# Designing a nanobody against a TusA family sulfurtransferase

The target is a sulfurtransferase of the TusA family from Actinomycetes, and the sequence shown may be a single domain of it.

Target sequence: MNLELDCRGLLCPLPVIKLAKALPTVAVGDTVTVLADDPAAATDIAAWCRMRAQELVSAAENTYVVRRLS

The site is largely helical. On one side, target loop residues L11, C12 and P13 lead into V16, I17, A20 and K21. On the other, loop residue D38 leads into P39, A40, T43, D44, W48, R50, M51 and R52.

Starting nanobody: EVQLVESGGGVVQPGGSLRLSCAASGFTLSTYSLYWYRQAAGIERELIASISSRGSTHYVDSVKGRFTISRDNSENTMYLQMNSLRAEDTGLYYCAAFRFGASGDPDDFDFYWGQGTLVTVSS

This is the structural model for those sequences.
């Protein structure tokens, strides 16, 4: 299952906070896709994934796909 | 008490350089992601550069190659070296610091802003 969070127009730290709240709502193995205009989201999301041991599947300009691993 | 204080802003001619500083007090920067934002008149505040706690940097296209973000954890300070300044770089420059807390609760985070330092690029 792929959940999409539209965080365009939001500044740090809102995109990564919304991701952190949303990821537990999907099953392990599922993904959450974050759309974010603020490029600080890249730094924040990567750091959060390392801290929580989740997978950053892809990170393009404005689009970040995170897979729940636990 | 916790503060971020920007300094180094001023008036400079096009093509000039400035170095901004962001000094933290009341906390240590070493585990934080750090950011420079700017706000020009009539425009929303926008990110220009970021640096992770591990030193990884990111820049928006409009400043890439001209600005350099850096951190000095021993001085508890972040810097923005701004070269080849243009009139469109005029604005109020803010630093910010962010990290999640150790609890795992997504509402457990630290986020701090400075009050800004003004940069004016005019001939």
């Amino acid at each position: 299952m792929n959940l999409e969070l539209d965080c365009r127009g939001l500044l740090c730290p809102l995109p990564v906070i919304k991701l952190a709240k949303a990821l537990p709502t999907v099953a392990v193995g599922d993904t959450v896709t974050v759309l974010a205009d603020d490029p600080a989201a890249a730094t924040d999301i990567a750091a959060w994934c390392r801290m929580r041991a989740q997978e950053l599947v892809s990170a393009a300009e404005n689009t970040y796909v995170v897979r729940r691993l636990s | 008490e916790v503060q971020l204080v920007e300094s180094g802003g001023g008036v400079v001619q096009p093509g000039g350089s400035l170095r901004l500083s962001c000094a933290a007090s009341g906390f240590t920067l070493s585990t934080y992601s750090l950011y420079w934002y700017r706000q020009a008149a009539g425009i929303e505040r926008e990110l220009i550069a970021s640096i992770s706690s591990r030193g990884s940097t990111h820049y928006v296209d409009s400043v890439k190659g001209r600005f350099t973000i850096s951190r000095d954890n021993s001085e508890n300070t972040m810097y923005l070296q701004m070269n080849s300044l243009r009139a469109e770089d005029t604005g109020l420059y803010y630093c910010a610091a962010f990290r999640f807390g150790a609890s795992g609760d997504p509402d457990d985070f630290d986020f701090y802003w400075g009050q800004g330092t003004l940069v004016t690029v005019s001939s």

Residues are numbered sequentially along each chain, without an antibody numbering scheme. Each trial modifies the parent, meaning the best design so far. All structures and binding effects described here are computed, not measured.

## Trial 1: Y35->E

It would seem that Y35->E in CDR1 lowers predicted affinity for the target. The tyrosine rests against target C12, A40 and D44 and hydrogen bonds to D44, whereas the glutamate variant has no reliable binding pose. Losing the ring while placing a negative charge beside an aspartate is the likely cause. The parent keeps Y35.

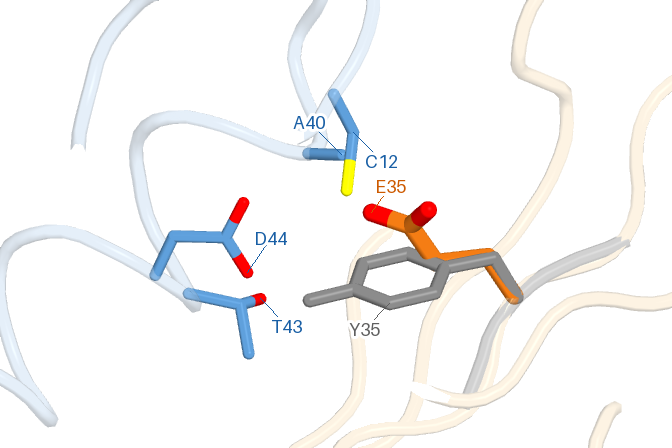
Y35->E is laid onto the parent's pose near target C12, A40, T43 and D44, with the old side chain gray, the new one orange and target residues blue. In every panel, a dashed line is a polar contact in that particular model; the description keeps to bonds found in a majority of the models.

## Trial 2: S52->L

The CDR2 substitution S52->L is predicted to weaken binding. The serine only grazes target T43, and with leucine the binder cannot be placed with confidence. A bulky, branched side chain may not fit here, and serine stays.

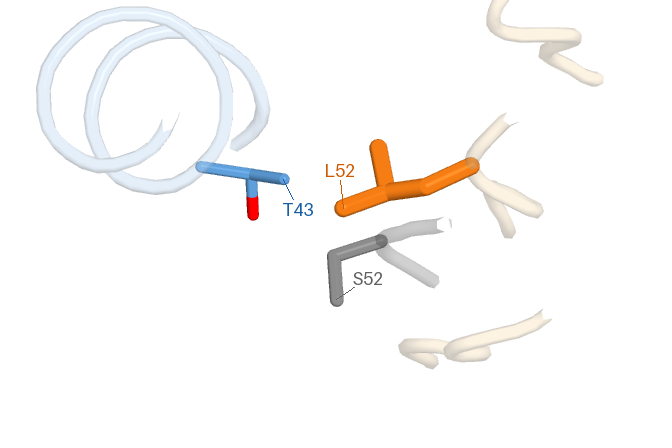
S52->L is shown beside target T43.

## Trial 3: F100->N

With F100->N in CDR3, the binder is expected to hold the target less firmly. The phenylalanine spans both sides of the site, touching target V16, I17, A20, W48 and M51. Asparagine gives no dependable pose, probably because a small polar amide covers this hydrophobic patch poorly. F100 is retained.

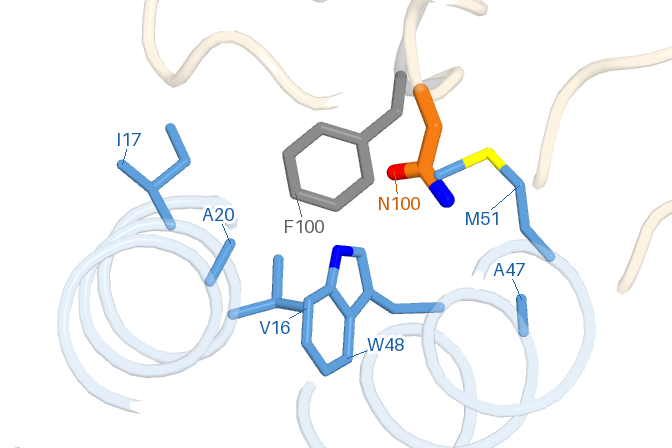
F100->N is laid onto the parent's pose among target V16, I17, A20, W48 and M51.

## Trial 4: F109->Y

F109->Y in CDR3 appears to raise computed affinity. Both rings lie against target I17, and the added hydroxyl has no identified partner, so the contacts do not explain the gain. Y109 is carried forward.

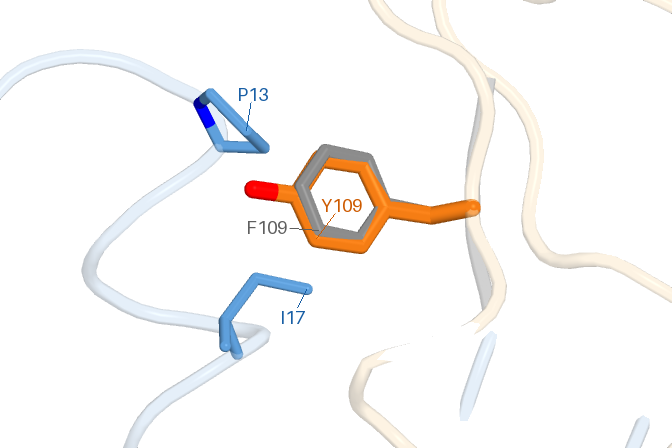
F109->Y is shown with target P13 and I17.

## Trial 5: P106->L

The CDR3 substitution P106->L greatly weakens modelled binding. Proline sits against target A20 and K21. With leucine the pose shifts, and the residue meets target L23, P24, W48, R52 and Q54, with a backbone hydrogen bond to W48.

Binder G101, D105 and D108 gain backbone hydrogen bonds to target R52, but binder Y35 leaves target A40, and binder Y37 loses its packing and hydrogen bond with target D38. Proline restricts the backbone and may hold CDR3 in a shape that suits the rest of the interface. Despite its new contacts, leucine is dropped.

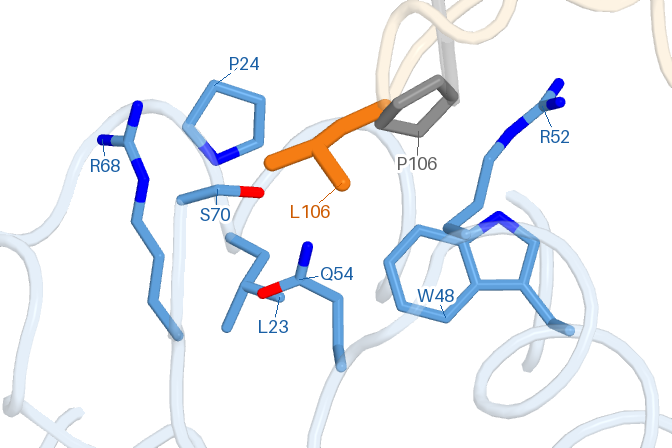
P106->L is shown with the old binder laid onto the new pose, near target L23, P24, W48, R52 and Q54.

## Trial 6: P106->M

With P106->M, the binder is predicted to hold the target far less firmly. Proline's fit against target A20 and K21 gives way to an uncertain pose. Methionine is also nonpolar, which suggests that hydrophobicity cannot replace proline's shape. The parent is unchanged.

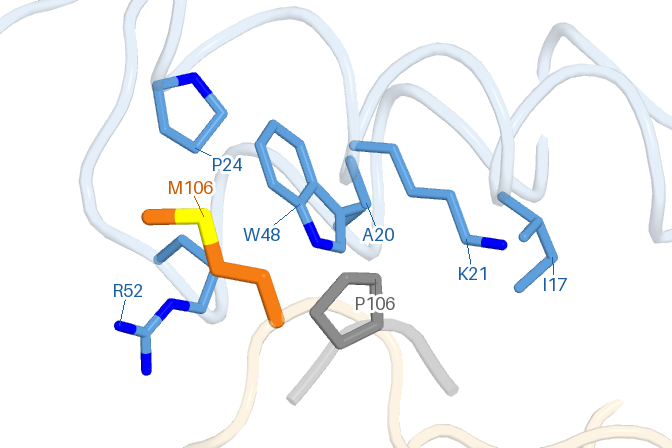
P106->M is laid onto the parent's pose near target A20, K21, P24 and W48.

## Trial 7: D110->S

It would seem that D110->S in CDR3 leaves predicted affinity about where it was. Neither residue makes lasting contact with the target, which may be why removing the charge matters little. The parent keeps D110.

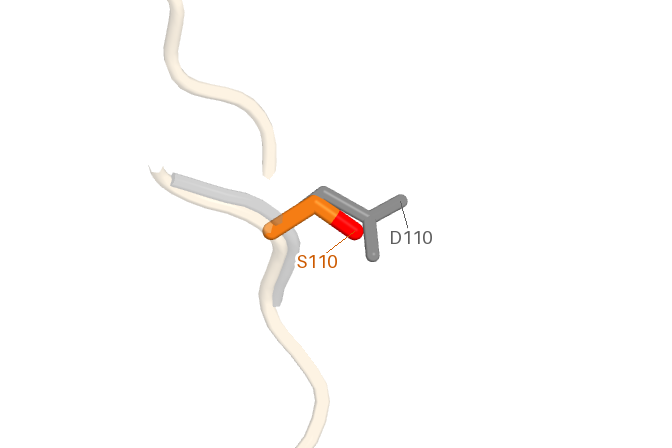
D110->S is shown with no target residue close enough to draw.

## Trial 8: F98->H

The CDR3 substitution F98->H is computed to weaken binding. Phenylalanine contacts target P13, V16 and D44, while histidine keeps only P13. Binder W113 gains a contact with target L11, but this apparently does not make up for the smaller, more polar ring. F98 stays.

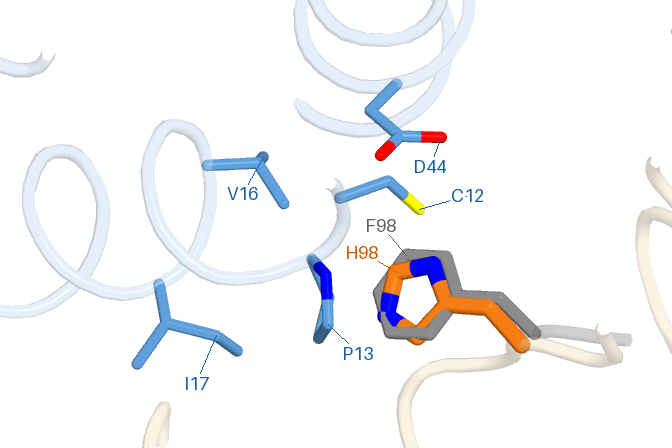
F98->H is shown with target C12, P13, V16, I17 and D44.

## Trial 9: S50->D

With S50->D in CDR2, the binder is expected to hold the target far more firmly. In the parent, serine only brushes target T43, whereas aspartate packs against it and forms a hydrogen bond. The carboxylate reaches farther and is a good acceptor for a threonine hydroxyl, which plausibly explains the gain. This variant becomes the parent.

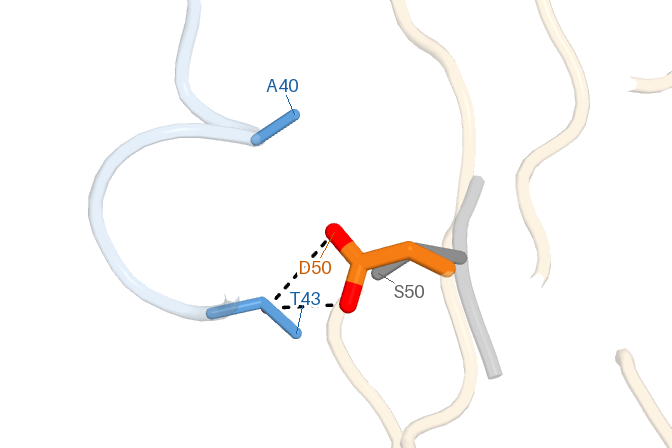
S50->D is shown with target A40 and T43.

## Trial 10: S52->P and F111->H

Together, S52->P in CDR2 and F111->H in CDR3 appear to raise predicted affinity. Proline settles against target T43, where the parent's serine has no consistent contact. Histidine keeps the phenylalanine's contact with target P13 but gives up C12. Binder R54 also loses its close approach to target R50, which may relieve repulsion between positive charges. Neither substitution is tested alone, so the credit cannot be divided, and both are carried forward.

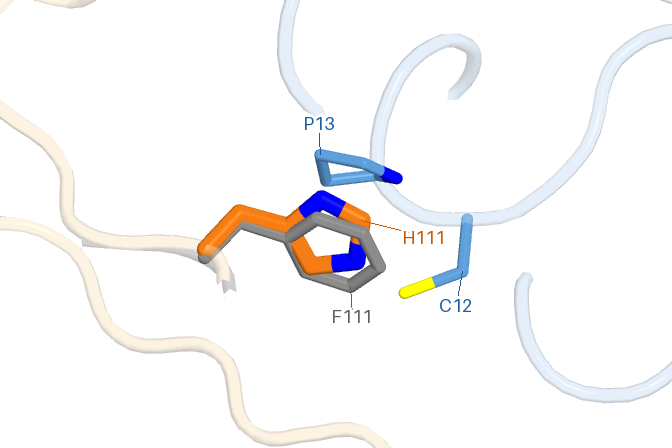
F111->H is shown with target C12 and P13.

## Trial 11: Y109->L

The CDR3 substitution Y109->L is predicted to weaken binding sharply. Tyrosine leans on target I17, but leucine yields no trustworthy pose. Since phenylalanine also makes that contact, a broad aromatic face seems to matter here. Y109 remains.

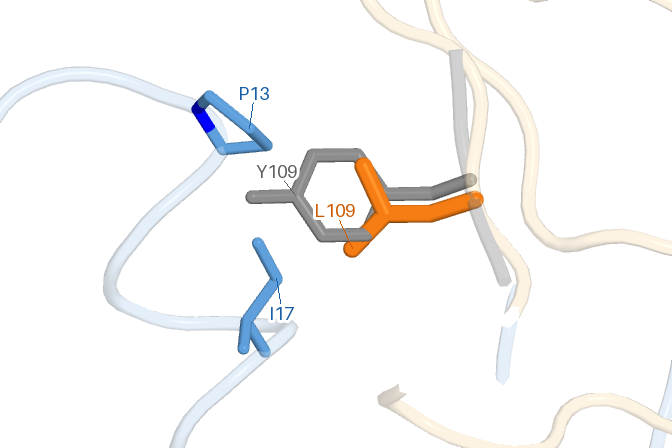
Y109->L is shown with target P13 and I17.

## Trial 12: F98->Y

With F98->Y, the modelled binder holds the target far less firmly. In this parent, phenylalanine touches target C12, P13 and V16, while the tyrosine variant finds no convincing placement. The extra hydroxyl may be crowded, or buried without a hydrogen bond partner. The parent keeps F98.

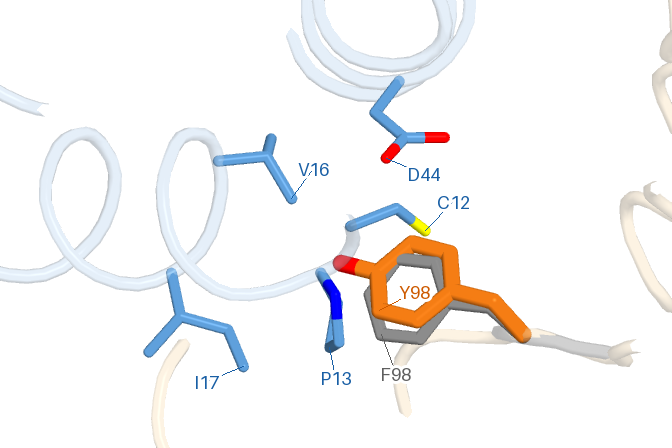
F98->Y is laid onto the parent's pose near target C12, P13, V16, I17 and D44.

## Trial 13: D50->H

It would seem that D50->H leaves computed affinity much lower. Histidine lies against target A40 and T43 but lacks aspartate's hydrogen bond to T43. Elsewhere, binder Y37 gains contact with target L11, and binder F98 with target I17. The added packing seems a poor exchange for the polar interaction, and D50 stays.

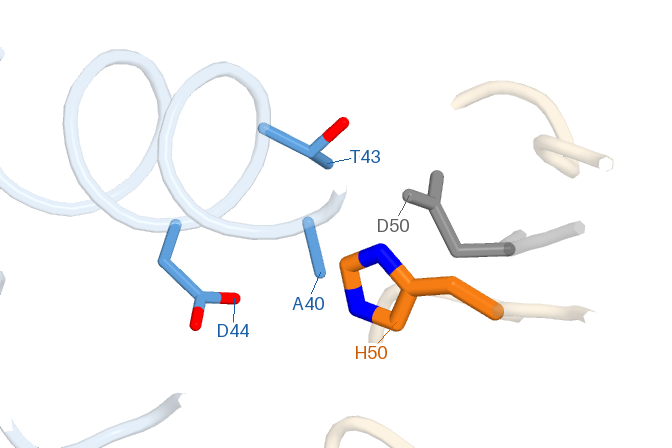
D50->H is shown with target A40, T43 and D44.

## Trial 14: P106->E

The CDR3 substitution P106->E is expected to weaken binding greatly. Glutamate touches target A20 and K21 as proline does, and binder F98 gains contact with target I17. These contacts do not account for the loss, although a less constrained loop would fit the leucine and methionine results too. Proline is retained.

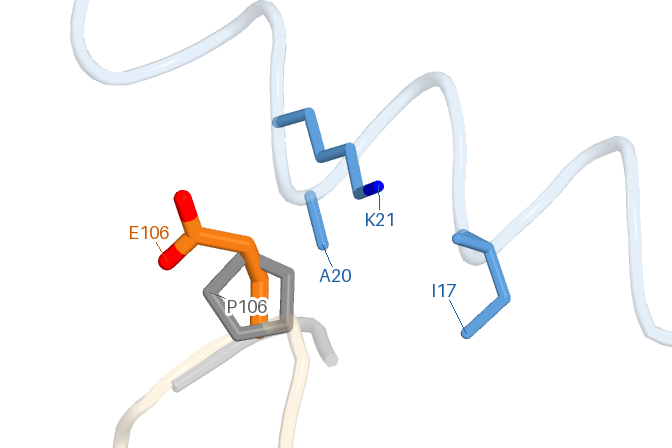
P106->E is shown with target I17, A20 and K21.

## Trial 15: F100->V

With F100->V, the binder is predicted to hold the target far less firmly. Valine still reaches target W48 and M51 but loses V16, I17 and A20, and binder Y35 no longer packs against target D44. Binder G101, D105 and D108 gain backbone hydrogen bonds to target R52. Although hydrophobic, valine seems too short to bridge the patch, and the parent is unchanged.

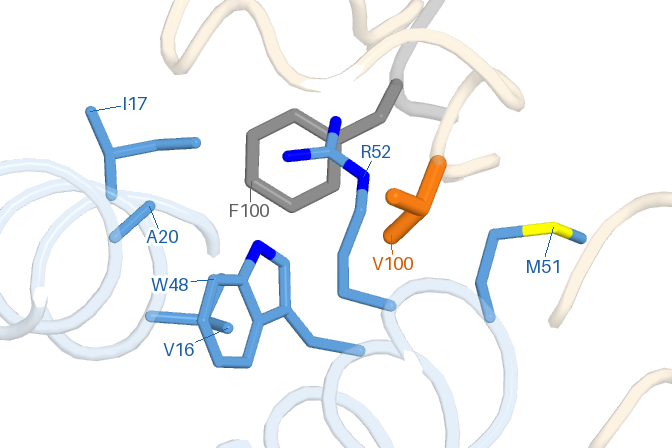
F100->V is shown with target V16, I17, A20, W48, M51 and R52.

## Trial 16: F100->Y and P106->Q

F100->Y combined with P106->Q appears to leave modelled affinity much lower. In the parent, F100 covers the hydrophobic patch and P106 meets target A20 and K21, but the variant has no reliable pose. Burying a hydroxyl, loosening the loop or both could be responsible. Neither substitution is kept.

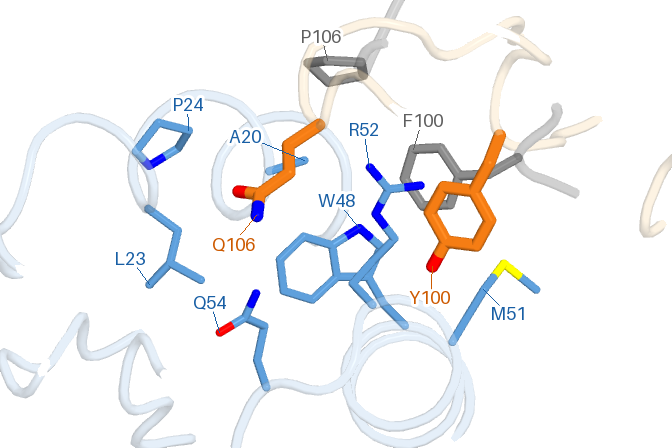
F100->Y and P106->Q are shown near target A20, L23, P24, W48, M51 and R52.

## Trial 17: D50->S

The CDR2 reversion D50->S weakens predicted binding. Serine loses the hydrogen bond to target T43 and scarcely reaches that residue, and binder P52 also loses its contact there. Aspartate may therefore help seat the neighbouring part of CDR2. D50 remains.

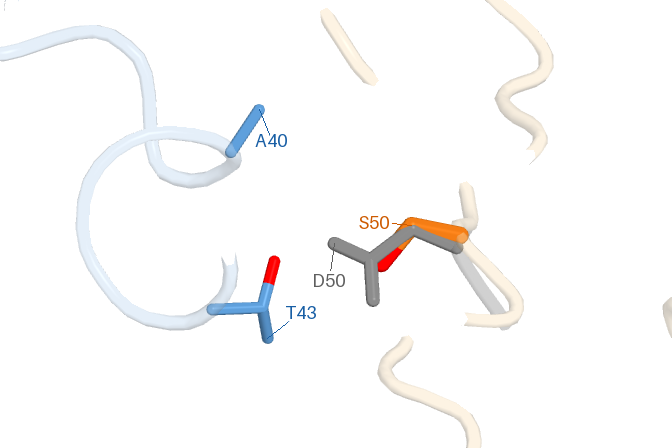
D50->S is shown with target A40 and T43.

## Trial 18: G104->D and H111->Y

With G104->D and H111->Y in CDR3, the binder is expected to hold the target far less firmly. Aspartate forms a salt bridge with target R52, which glycine only skims. Tyrosine keeps histidine's contact with target P13, packs against C12 and hydrogen bonds to the C12 backbone. These favorable-looking contacts do not explain the loss. Replacing glycine could strain the loop, but neither substitution is isolated, and both are dropped.

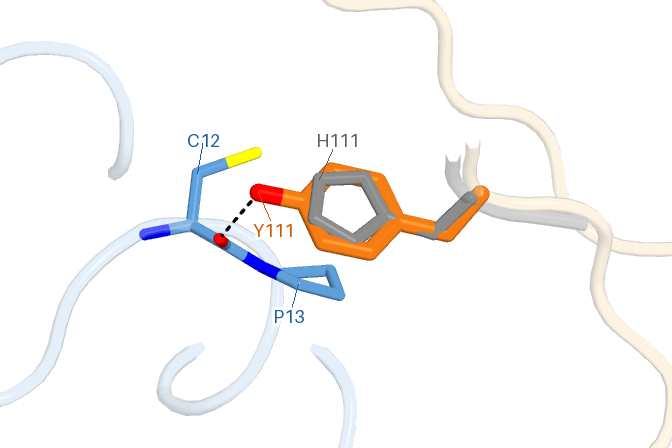
H111->Y is shown with target C12 and P13.

## The resulting design

The best design is the parent formed in trial 10, carrying S50->D, S52->P, F109->Y and F111->H. It is predicted to bind far better than the starting nanobody, and its interface is modelled with confidence.

Final sequence: EVQLVESGGGVVQPGGSLRLSCAASGFTLSTYSLYWYRQAAGIERELIADIPSRGSTHYVDSVKGRFTISRDNSENTMYLQMNSLRAEDTGLYYCAAFRFGASGDPDDYDHYWGQGTLVTVSS

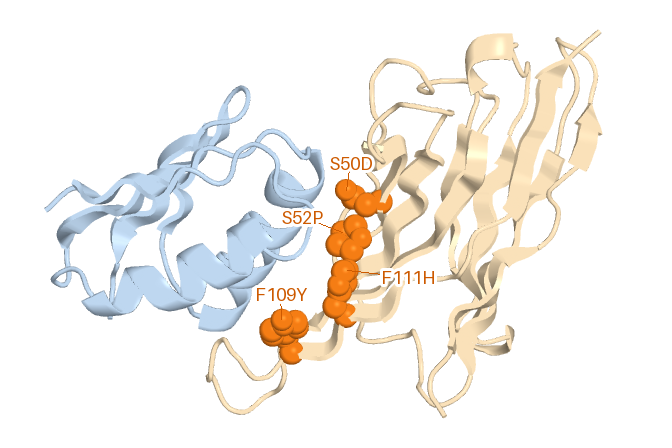
The whole final complex shows the target in pale blue and the binder in pale orange, with side chains that differ from the start as orange spheres.

## What this target wants from a binder

The predictions favor aromatic CDR3 side chains over the target's nonpolar surface. Binder F100 bridges target V16, I17 and A20 to W48 and M51, while binder F98 covers target C12, P13 and V16. At binder position 109, against target I17, tyrosine is preferred to phenylalanine and strongly preferred to leucine. Proline is favored at binder position 106, next to the salt bridge between binder D107 and target K21.

Around this core, the predictions favor well-placed hydrogen bonds, from binder Y35 to target D44 and from binder D50 to target T43. Binder P52 and H111 are supported only as a pair. The framework also makes contacts that no substitution tests: binder Y37 with target D38, binder R45 with target L11, and binder L47 with target P39 and A40.

In the binder, the predictions disfavor glutamate at 35, serine or histidine at 50, leucine at 52, more polar rings at 98, smaller side chains at 100 and every tested replacement of P106. New bonds to target R52 deserve caution, since each variant that gains them is predicted to bind far more weakly, though the bonds themselves may not be the cause.